# A minibinder against a CdiI immunity protein

A glycine lies in a helix at the binding site of the target, a CdiI immunity protein domain-containing protein from Pseudomonadota. Having no side chain, it leaves the backbone open to close approach, amid a mixture of hydrophobic and acidic residues. All structures and changes in binding described here are computed, not measured.

Target sequence: MLLTTNIDIMLEGTLNQDFDYITGAETIDDAIDIYTKELTTQDRQALKKEVLAFLSNDDDIIKFEFKSRYVNYFSPEDGKGLLLRVLEGIEKAEQDK

Starting binder, 63 residues: PSEAEIAAMTPEEVIRLVVAVLESGVNHVPGIKRIFRAVRNDPELKAAFYAGLGESSRRKMAQ

Modelled complex:
Amino acid sequence: MLLTTNIDIMLEGTLNQDFDYITGAETIDDAIDIYTKELTTQDRQALKKEVLAFLSNDDDIIKFEFKSRYVNYFSPEDGKGLLLRVLEGIEKAEQDK
Amino acid sequence: PSEAEIAAMTPEEVIRLVVAVLESGVNHVPGIKRIFRAVRNDPELKAAFYAGLGESSRRKMAQ
Repeated sequence: MLLTTNIDIMLEGTLNQDFDYITGAETIDDAIDIYTKELTTQDRQALKKEVLAFLSNDDDIIKFEFKSRYVNYFSPEDGKGLLLRVLEGIEKAEQDK
Repeated sequence: PSEAEIAAMTPEEVIRLVVAVLESGVNHVPGIKRIFRAVRNDPELKAAFYAGLGESSRRKMAQ
């Protein structure tokens, strides 16, 4: 069973249907960049580990597990792409000063 | 407030806290993340969290 504590907090708590009010961003891409930038180093690393572990599964498993957890917030077809975009945001935040 | 303090709140207090954070005029991400982390495992408080998000959204649209 995948550990998704930090992914849940991100998707259910912040990147939900009210992400524009929460983050001030007009698009989900900008909201992802705001979210990953605002994390502490510790929280960013914990999220990165969870995202990498999630993405290490076969595509069918990724789609199934994403759907079972987040279908109320995101299309299951978008799950792998969303997590890849989040990983990109994490890596960009790691390089920023 | 700490996550422990938030987890001890009533649903009405959680709703008010979410609305207050969203209306504060600062970057809301850290505050919203802290609230959700505190309430995510308590179904009643988790429902209050989403009710607070909806209340703030309706207030903004009414402006």

The glycine is target Gly13, and binder Phe36 and Phe49 both rest against it. Binder helices 3 and 4 supply most of the starting contacts. Mutations are always in the binder, and each mutant is built from and compared with the incumbent, the best design so far.

## Around target Ile9, Glu12 and Gly13

What happens when F36Q and Y50G remove two aromatic rings? Phe36 lies against target Ile9, Glu12 and Gly13, while Tyr50 touches target Tyr73 and hydrogen-bonds to both it and the Glu12 backbone. The calculation disfavors this mutant and finds no reliable binding arrangement. Lost packing and hydrogen bonds are plausible causes, though the two mutations cannot be judged separately.

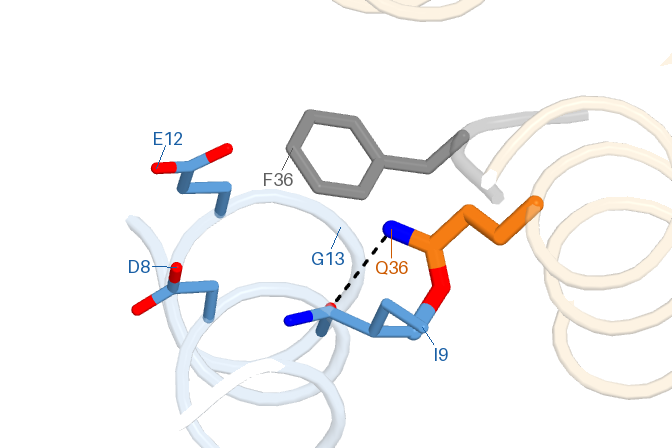
F36Q near target Asp8, Ile9, Glu12 and Gly13, with the old side chain gray, the new one orange and target residues blue. In every panel, a dashed line is a polar contact in that particular model; a bond that most other predictions lack is treated as absent in the text.

Can tyrosine serve at two positions, through F36Y and K46Y? Phe36 covers the target's Gly13 patch, and Lys46 forms a salt bridge with target Glu12. The mutant underperforms in silico, and its placement is uncertain. The added hydroxyl at position 36 may be awkward to bury, and Tyr46 has no positive charge to offer the glutamate.

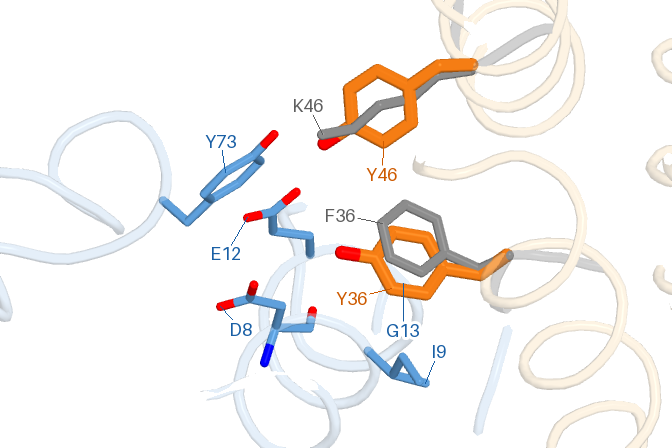
F36Y and K46Y overlaid on the earlier pose, near target Ile9, Glu12, Gly13 and Tyr73.

How do K33R and R40M fare along helix 3? Lys33 touches target Ile9 and Leu39 and pairs with Asp43, while Arg40 rests on target Thr5 and Ile9. Together the mutations are predicted to destabilize the complex. No dependable contacts emerge, but arginine's broader tip may fit poorly at position 33, or losing the charge at 40 may matter beside an acidic surface.

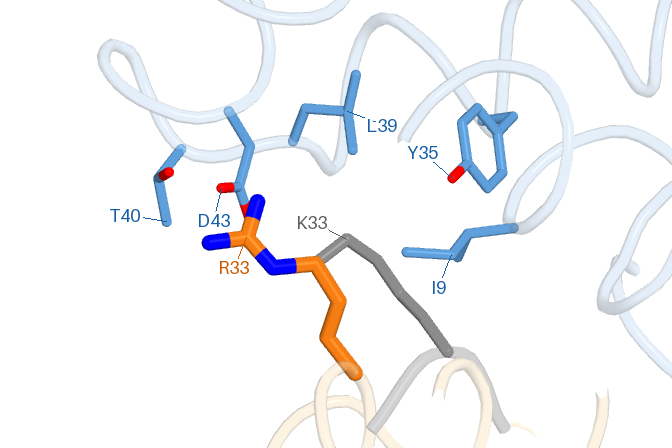
K33R overlaid on the earlier pose, near target Ile9, Tyr35, Leu39 and Asp43.

What does added positive charge do in Y50R and S57R? Tyr50 hydrogen-bonds to the target's Glu12 backbone and Tyr73, and Ser57 touches and hydrogen-bonds to target Tyr21. The modelled interface deteriorates, leaving the binder without a well-defined position. Flexible arginine may be a poor substitute for the ring and hydroxyl of Tyr50, although this pair alone cannot assign the blame.

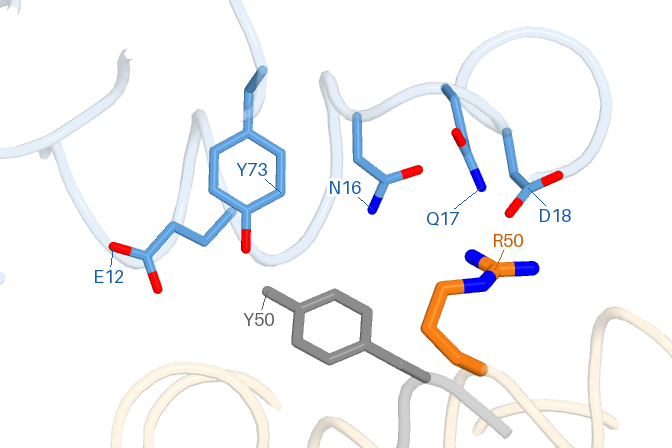
Y50R overlaid on the earlier pose, near target Glu12, Asn16, Asp18 and Tyr73.

How do the smaller hydrophobic side chains of F36I and R40A compare? Phe36 spans target Ile9, Glu12 and Gly13, and Arg40 contacts target Thr5 and Ile9. This pair is disfavored by the calculation, so the starting design remains the incumbent. The new contacts are unresolved, but both replacements probably leave less surface to cover Ile9.

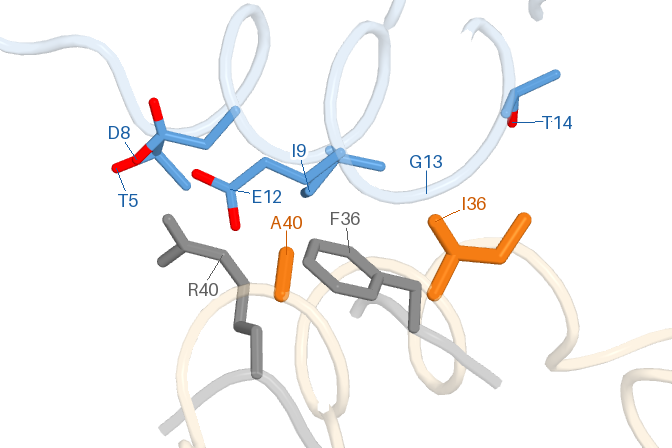
F36I and R40A overlaid on the earlier pose, near target Thr5, Ile9, Glu12 and Gly13.

## Target Tyr21, Ile22 and the neighboring surfaces

What if S57R is paired with S56Y? Ser56 has no lasting contact with the target, while Ser57 sits against target Tyr21 and hydrogen-bonds to it. The calculation strongly favors this mutant, which becomes the incumbent, and both mutations are carried forward.

Tyr56 and Arg57 both lie against target Tyr21. Arg57 also forms salt bridges with target Asp18 and Asp20 and a hydrogen bond to the Gln17 backbone, and binder Leu53 gains contact with Asp18. Arginine's branched, charged tip seems well suited to this cluster of oxygens, though Tyr56 may share the credit. The result suggests that Y50R was the liability in the earlier pairing.

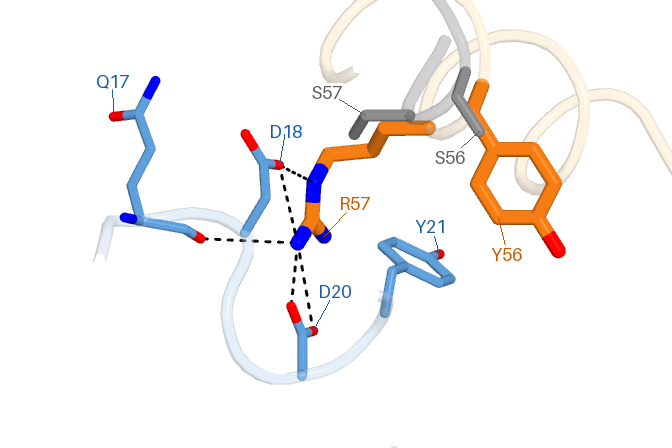
S56Y and S57R with target Gln17, Asp18, Asp20 and Tyr21.

What follows from P11A in helix 2 and H28R in the loop after it? Pro11 makes no persistent target contact, and His28 leans on target Ile22. The modelled interface deteriorates sharply. Neither new residue holds a contact, and the binder shifts: its Asn27 loses a hydrogen bond to target Glu38, and its Val29 and Ile32 leave target Thr23 and Ile22, respectively. The disturbance appears to spread well beyond the mutated side chains.

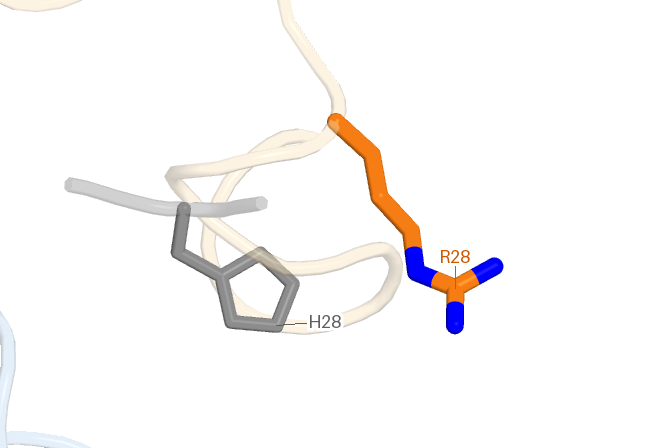
H28R with the old binder overlaid on the new pose and no target residue near enough to draw.

Does the incumbent accommodate F36L with K46Y? Phe36 still covers the target's Gly13 patch, and Lys46 pairs with target Glu12. The mutant underperforms badly in silico and cannot be placed reliably. Leucine is hydrophobic but lacks a flat face, and tyrosine cannot keep the salt bridge, so either change could be responsible.

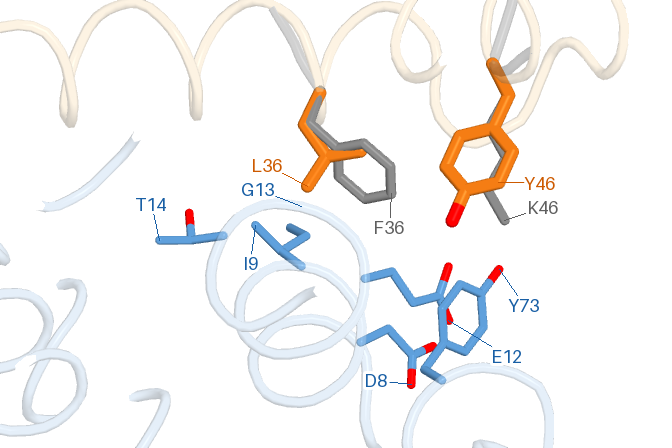
F36L and K46Y overlaid on the earlier pose, near target Ile9, Glu12, Gly13 and Tyr73.

What is the effect of N27K with F36N? Asn27 touches and hydrogen-bonds to target Glu38, while Phe36 meets target Ile9, Glu12 and Gly13. The pair is predicted to destabilize the complex greatly, and no trustworthy arrangement results. Lysine could in principle pair with Glu38, but any such benefit may be outweighed by putting a small polar amide in place of the ring.

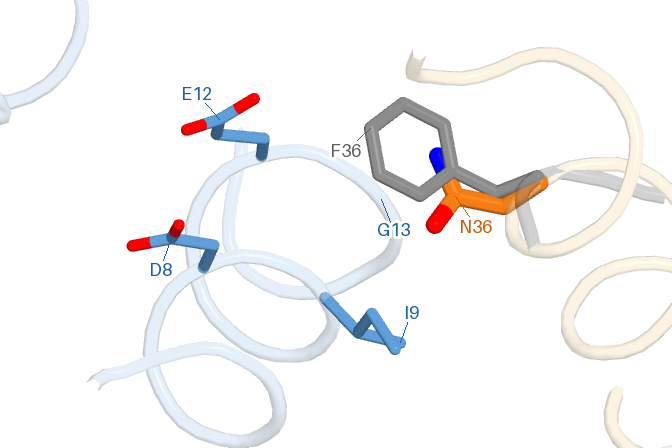
F36N overlaid on the earlier pose, near target Asp8, Ile9, Glu12 and Gly13.

How does helix 4 respond to L53G and R57L? Leu53 contacts target Asp18 and Ile22, and Arg57 engages target Gln17, Asp18, Asp20 and Tyr21. The calculation heavily disfavors the mutant and leaves its docking uncertain. Leucine cannot reproduce arginine's polar interactions, while glycine removes a packing side chain and may loosen the helix.

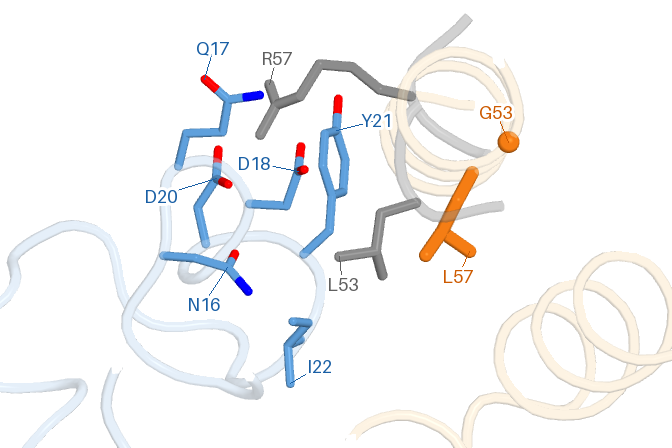
L53G and R57L overlaid on the earlier pose, near target Asp18, Asp20, Tyr21 and Ile22.

What if histidine leaves one site and enters another, through H28M and F36H? His28 touches target Ile22, and Phe36 lies over target Gly13 and its neighbors. In silico, the mutant underperforms by a wide margin, with no convincing bound structure. Histidine keeps a ring at position 36 but may be too small and polar, and the methionine's part is unknown.

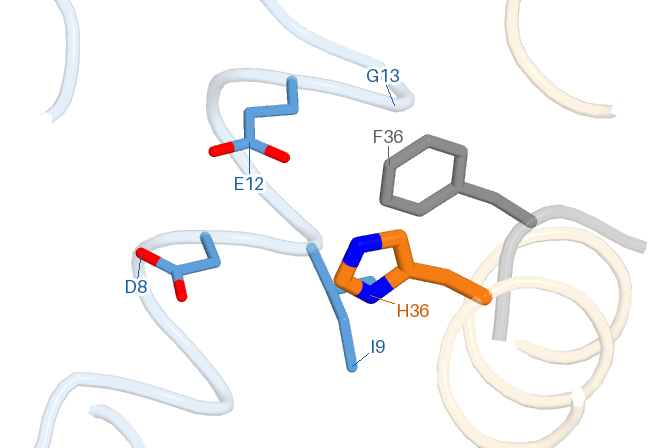
F36H with target Asp8, Ile9, Glu12 and Gly13.

## The acidic residues and their hydrophobic neighbors

What comes of R37V with M61E? Arg37 touches target Ile9 and forms a salt bridge with Asp43, while Met61 has no regular target partner. The modelled interface improves, and this mutant becomes the incumbent, keeping both mutations alongside S56Y and S57R.

Val37 retains the contact with target Ile9 but gives up the salt bridge, and Glu61 only grazes target Tyr21. These contacts do not explain the gain. The bridge may be dispensable because binder Lys33 also pairs with Asp43.

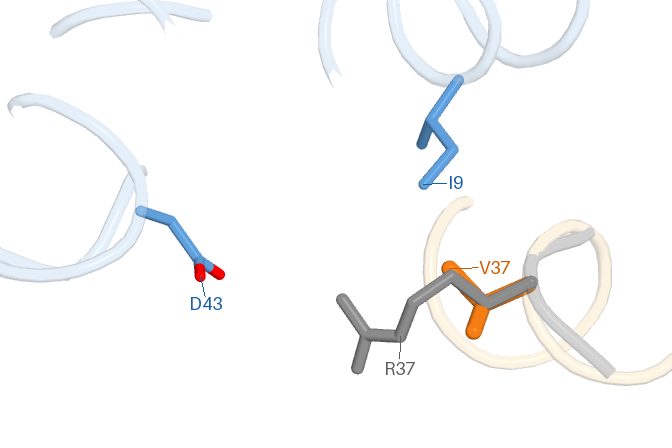
R37V with target Ile9 and Asp43.

How do E23P and H28R affect helix 2 and its adjoining loop? Glu23 keeps no consistent target contact, and His28 now just brushes target Tyr21 and Ile22. A large destabilization of the complex is predicted, without a dependable pose. Proline may distort the helix, but H28R has now appeared in two strongly disfavored mutants and is also suspect.

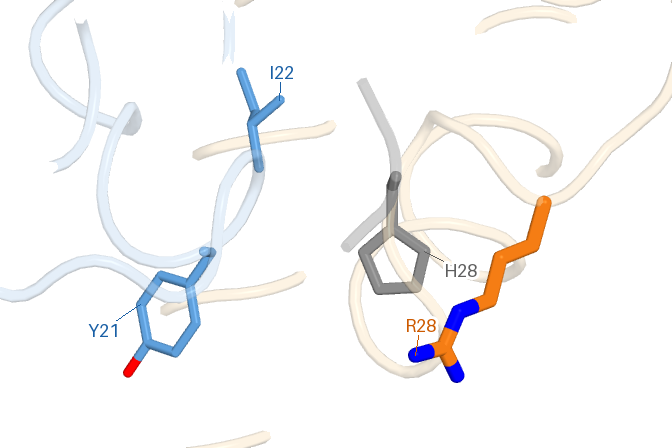
H28R overlaid on the earlier pose, near target Tyr21 and Ile22.

Can two arginines be exchanged, through R40P and R57K? In this incumbent, Arg40 pairs with target Asp8 and touches Ile9. Arg57 bridges target Asp18 and Asp20, bonds to the Gln17 backbone and rests on Tyr21. The mutant is strongly disfavored by the calculation. Pro40 holds no contact and may strain helix 3. Lys57 keeps only Asp18 and Tyr21, suggesting that charge alone does not reproduce arginine's network.

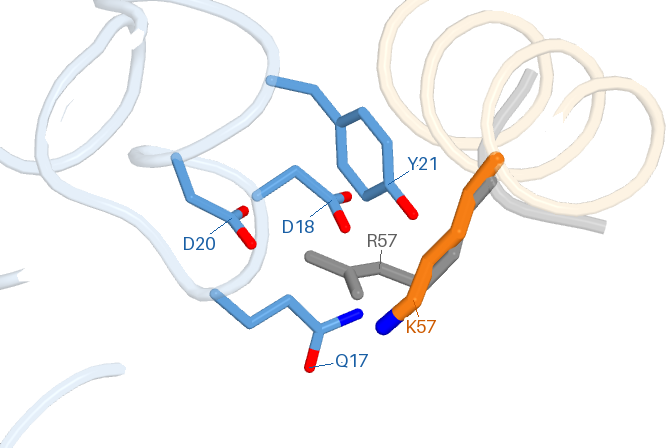
R57K with target Gln17, Asp18, Asp20 and Tyr21.

What does phenylalanine offer in R40F and Y50F? Arg40 engages target Asp8 and Ile9, and Tyr50 hydrogen-bonds to the target's Glu12 backbone and Tyr73. This mutant underperforms in silico. Phe40 lies against Asp8 and Ile9, and Phe50 against Glu12, but the salt bridge and hydrogen bonds are gone. Packing apparently does not make up for these polar interactions.

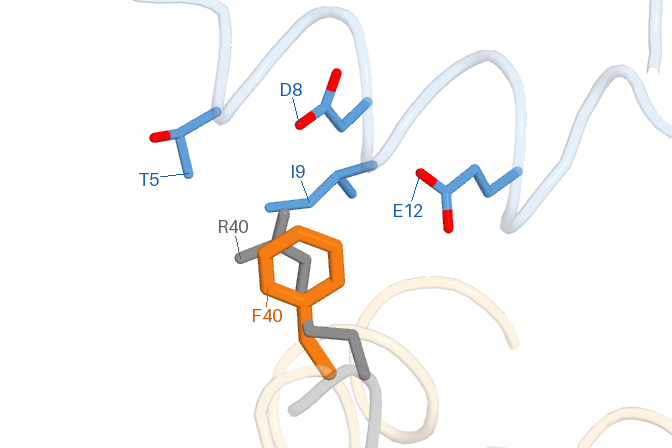
R40F with target Thr5, Asp8, Ile9 and Glu12.

What if R57K is combined with R40N? Arg40 pairs with target Asp8 beside Ile9, and Arg57 holds its network around target Asp18 and Asp20. The modelled interface deteriorates markedly. Asn40 scarcely reaches target Glu12, and Lys57 retains only its contact with target Tyr21. With no proline involved this time, the missing salt bridges are a likely explanation.

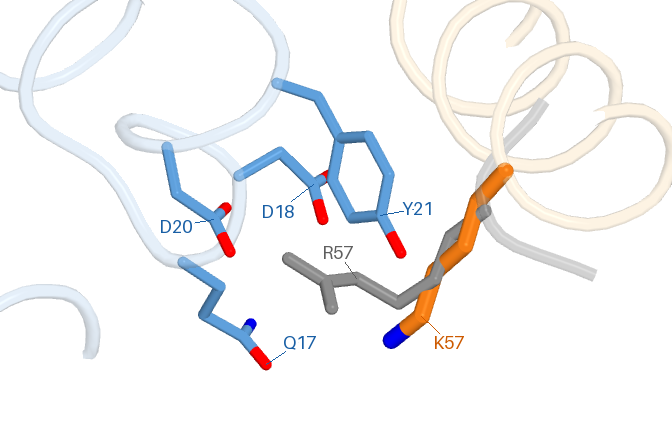
R57K beside target Gln17, Asp18, Asp20 and Tyr21.

How does helix 3 fare with K33T and R40F? Lys33 runs along target Ile9, Tyr35 and Leu39 to pair with Asp43, while Arg40 contacts target Asp8 and Ile9. The mutations are predicted to destabilize the complex severely. The binder shifts, Thr33 only skims target Ile9, Thr14 and Tyr35, and Phe40 touches Asp8 without a salt bridge. Threonine probably lacks both the reach and the charge that position 33 uses.

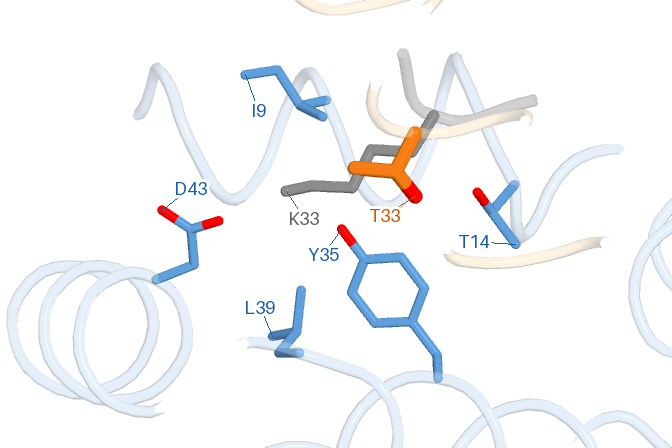
K33T with target Ile9, Thr14, Tyr35, Leu39 and Asp43.

Can asparagine serve on both helices, as F36N and R57N? Phe36 covers the target's Gly13 patch, and Arg57 links target Gln17, Asp18, Asp20 and Tyr21. The calculation strongly disfavors the pair and yields no secure placement. A short, neutral amide seems unlikely to replace either a broad ring or a long, charged side chain.

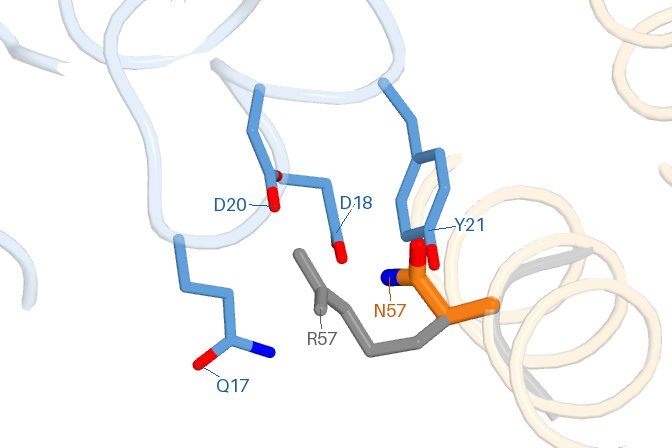
R57N overlaid on the earlier pose, near target Gln17, Asp18, Asp20 and Tyr21.

What happens when V29Y and L53E replace two aliphatic residues? Val29 nestles against target Thr23, Tyr35 and Glu38, and Leu53 against target Asp18 and Ile22. The mutant greatly underperforms in silico.

Tyr29 touches only target Tyr35, while Glu53 contacts target Gly13 and Ile22 and hydrogen-bonds to Asn16. Other contacts appear, including a hydrogen bond from binder Lys33 to target Asn6. However, binder Leu22 and Ile32 both leave target Ile22, and binder Asn27 loses its bond to target Glu38. Extra bulk at 29 or negative charge near Asp18 may upset the fit.

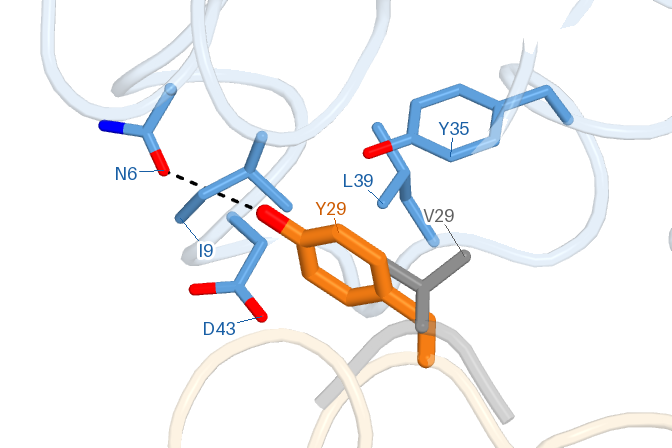
V29Y with the old binder overlaid on the new pose, near target Asn6, Ile9, Tyr35 and Leu39.

## The whole interface

The best design in the series carries R37V, S56Y, S57R and M61E. It far outperforms the starting design in silico, and its interface is predicted with confidence.

Final sequence: PSEAEIAAMTPEEVIRLVVAVLESGVNHVPGIKRIFVAVRNDPELKAAFYAGLGEYRRRKEAQ

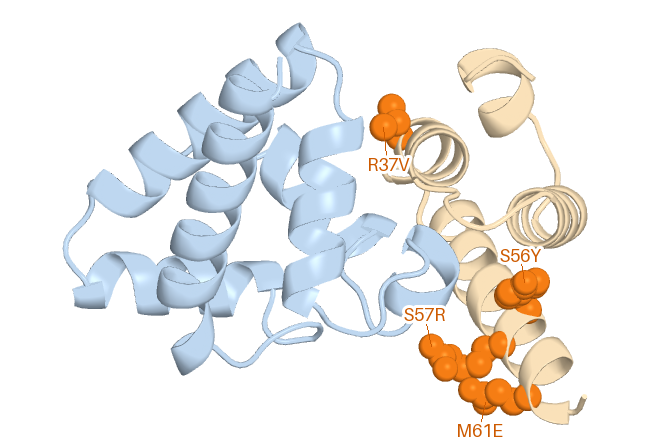
The final complex, with the target pale blue, the binder pale orange and the side chains that differ from the start as orange spheres.

Because the mutations come in pairs, preferences at single positions are inferences. On binder helix 3, the predictions favor phenylalanine at 36, covering target Ile9, Glu12 and Gly13, and every mutant that replaces it is disfavored. They also favor long, positive side chains on either side, Lys33 for target Asp43 and Arg40 for target Asp8. Compact valines suit positions 29 and 37.

On binder helix 4, the favored pattern is arginine at 57 for target Asp18 and Asp20, with tyrosine at 56 against target Tyr21. Binder Lys46 and Tyr50 supply a charge and a hydroxyl around target Glu12. Hydrophobic binder residues Leu22, Ile32 and Leu53 gather on target Ile22, and binder Asn27 hydrogen-bonds to target Glu38.

The predictions argue against prolines at binder positions 23 and 40, arginine at 28, and bulk at 29 combined with an acid at 53. They also discourage treating lysine and arginine as interchangeable at 33 or 57: this acidic target appears to favor positive charge on a side chain whose length and shape fit the site.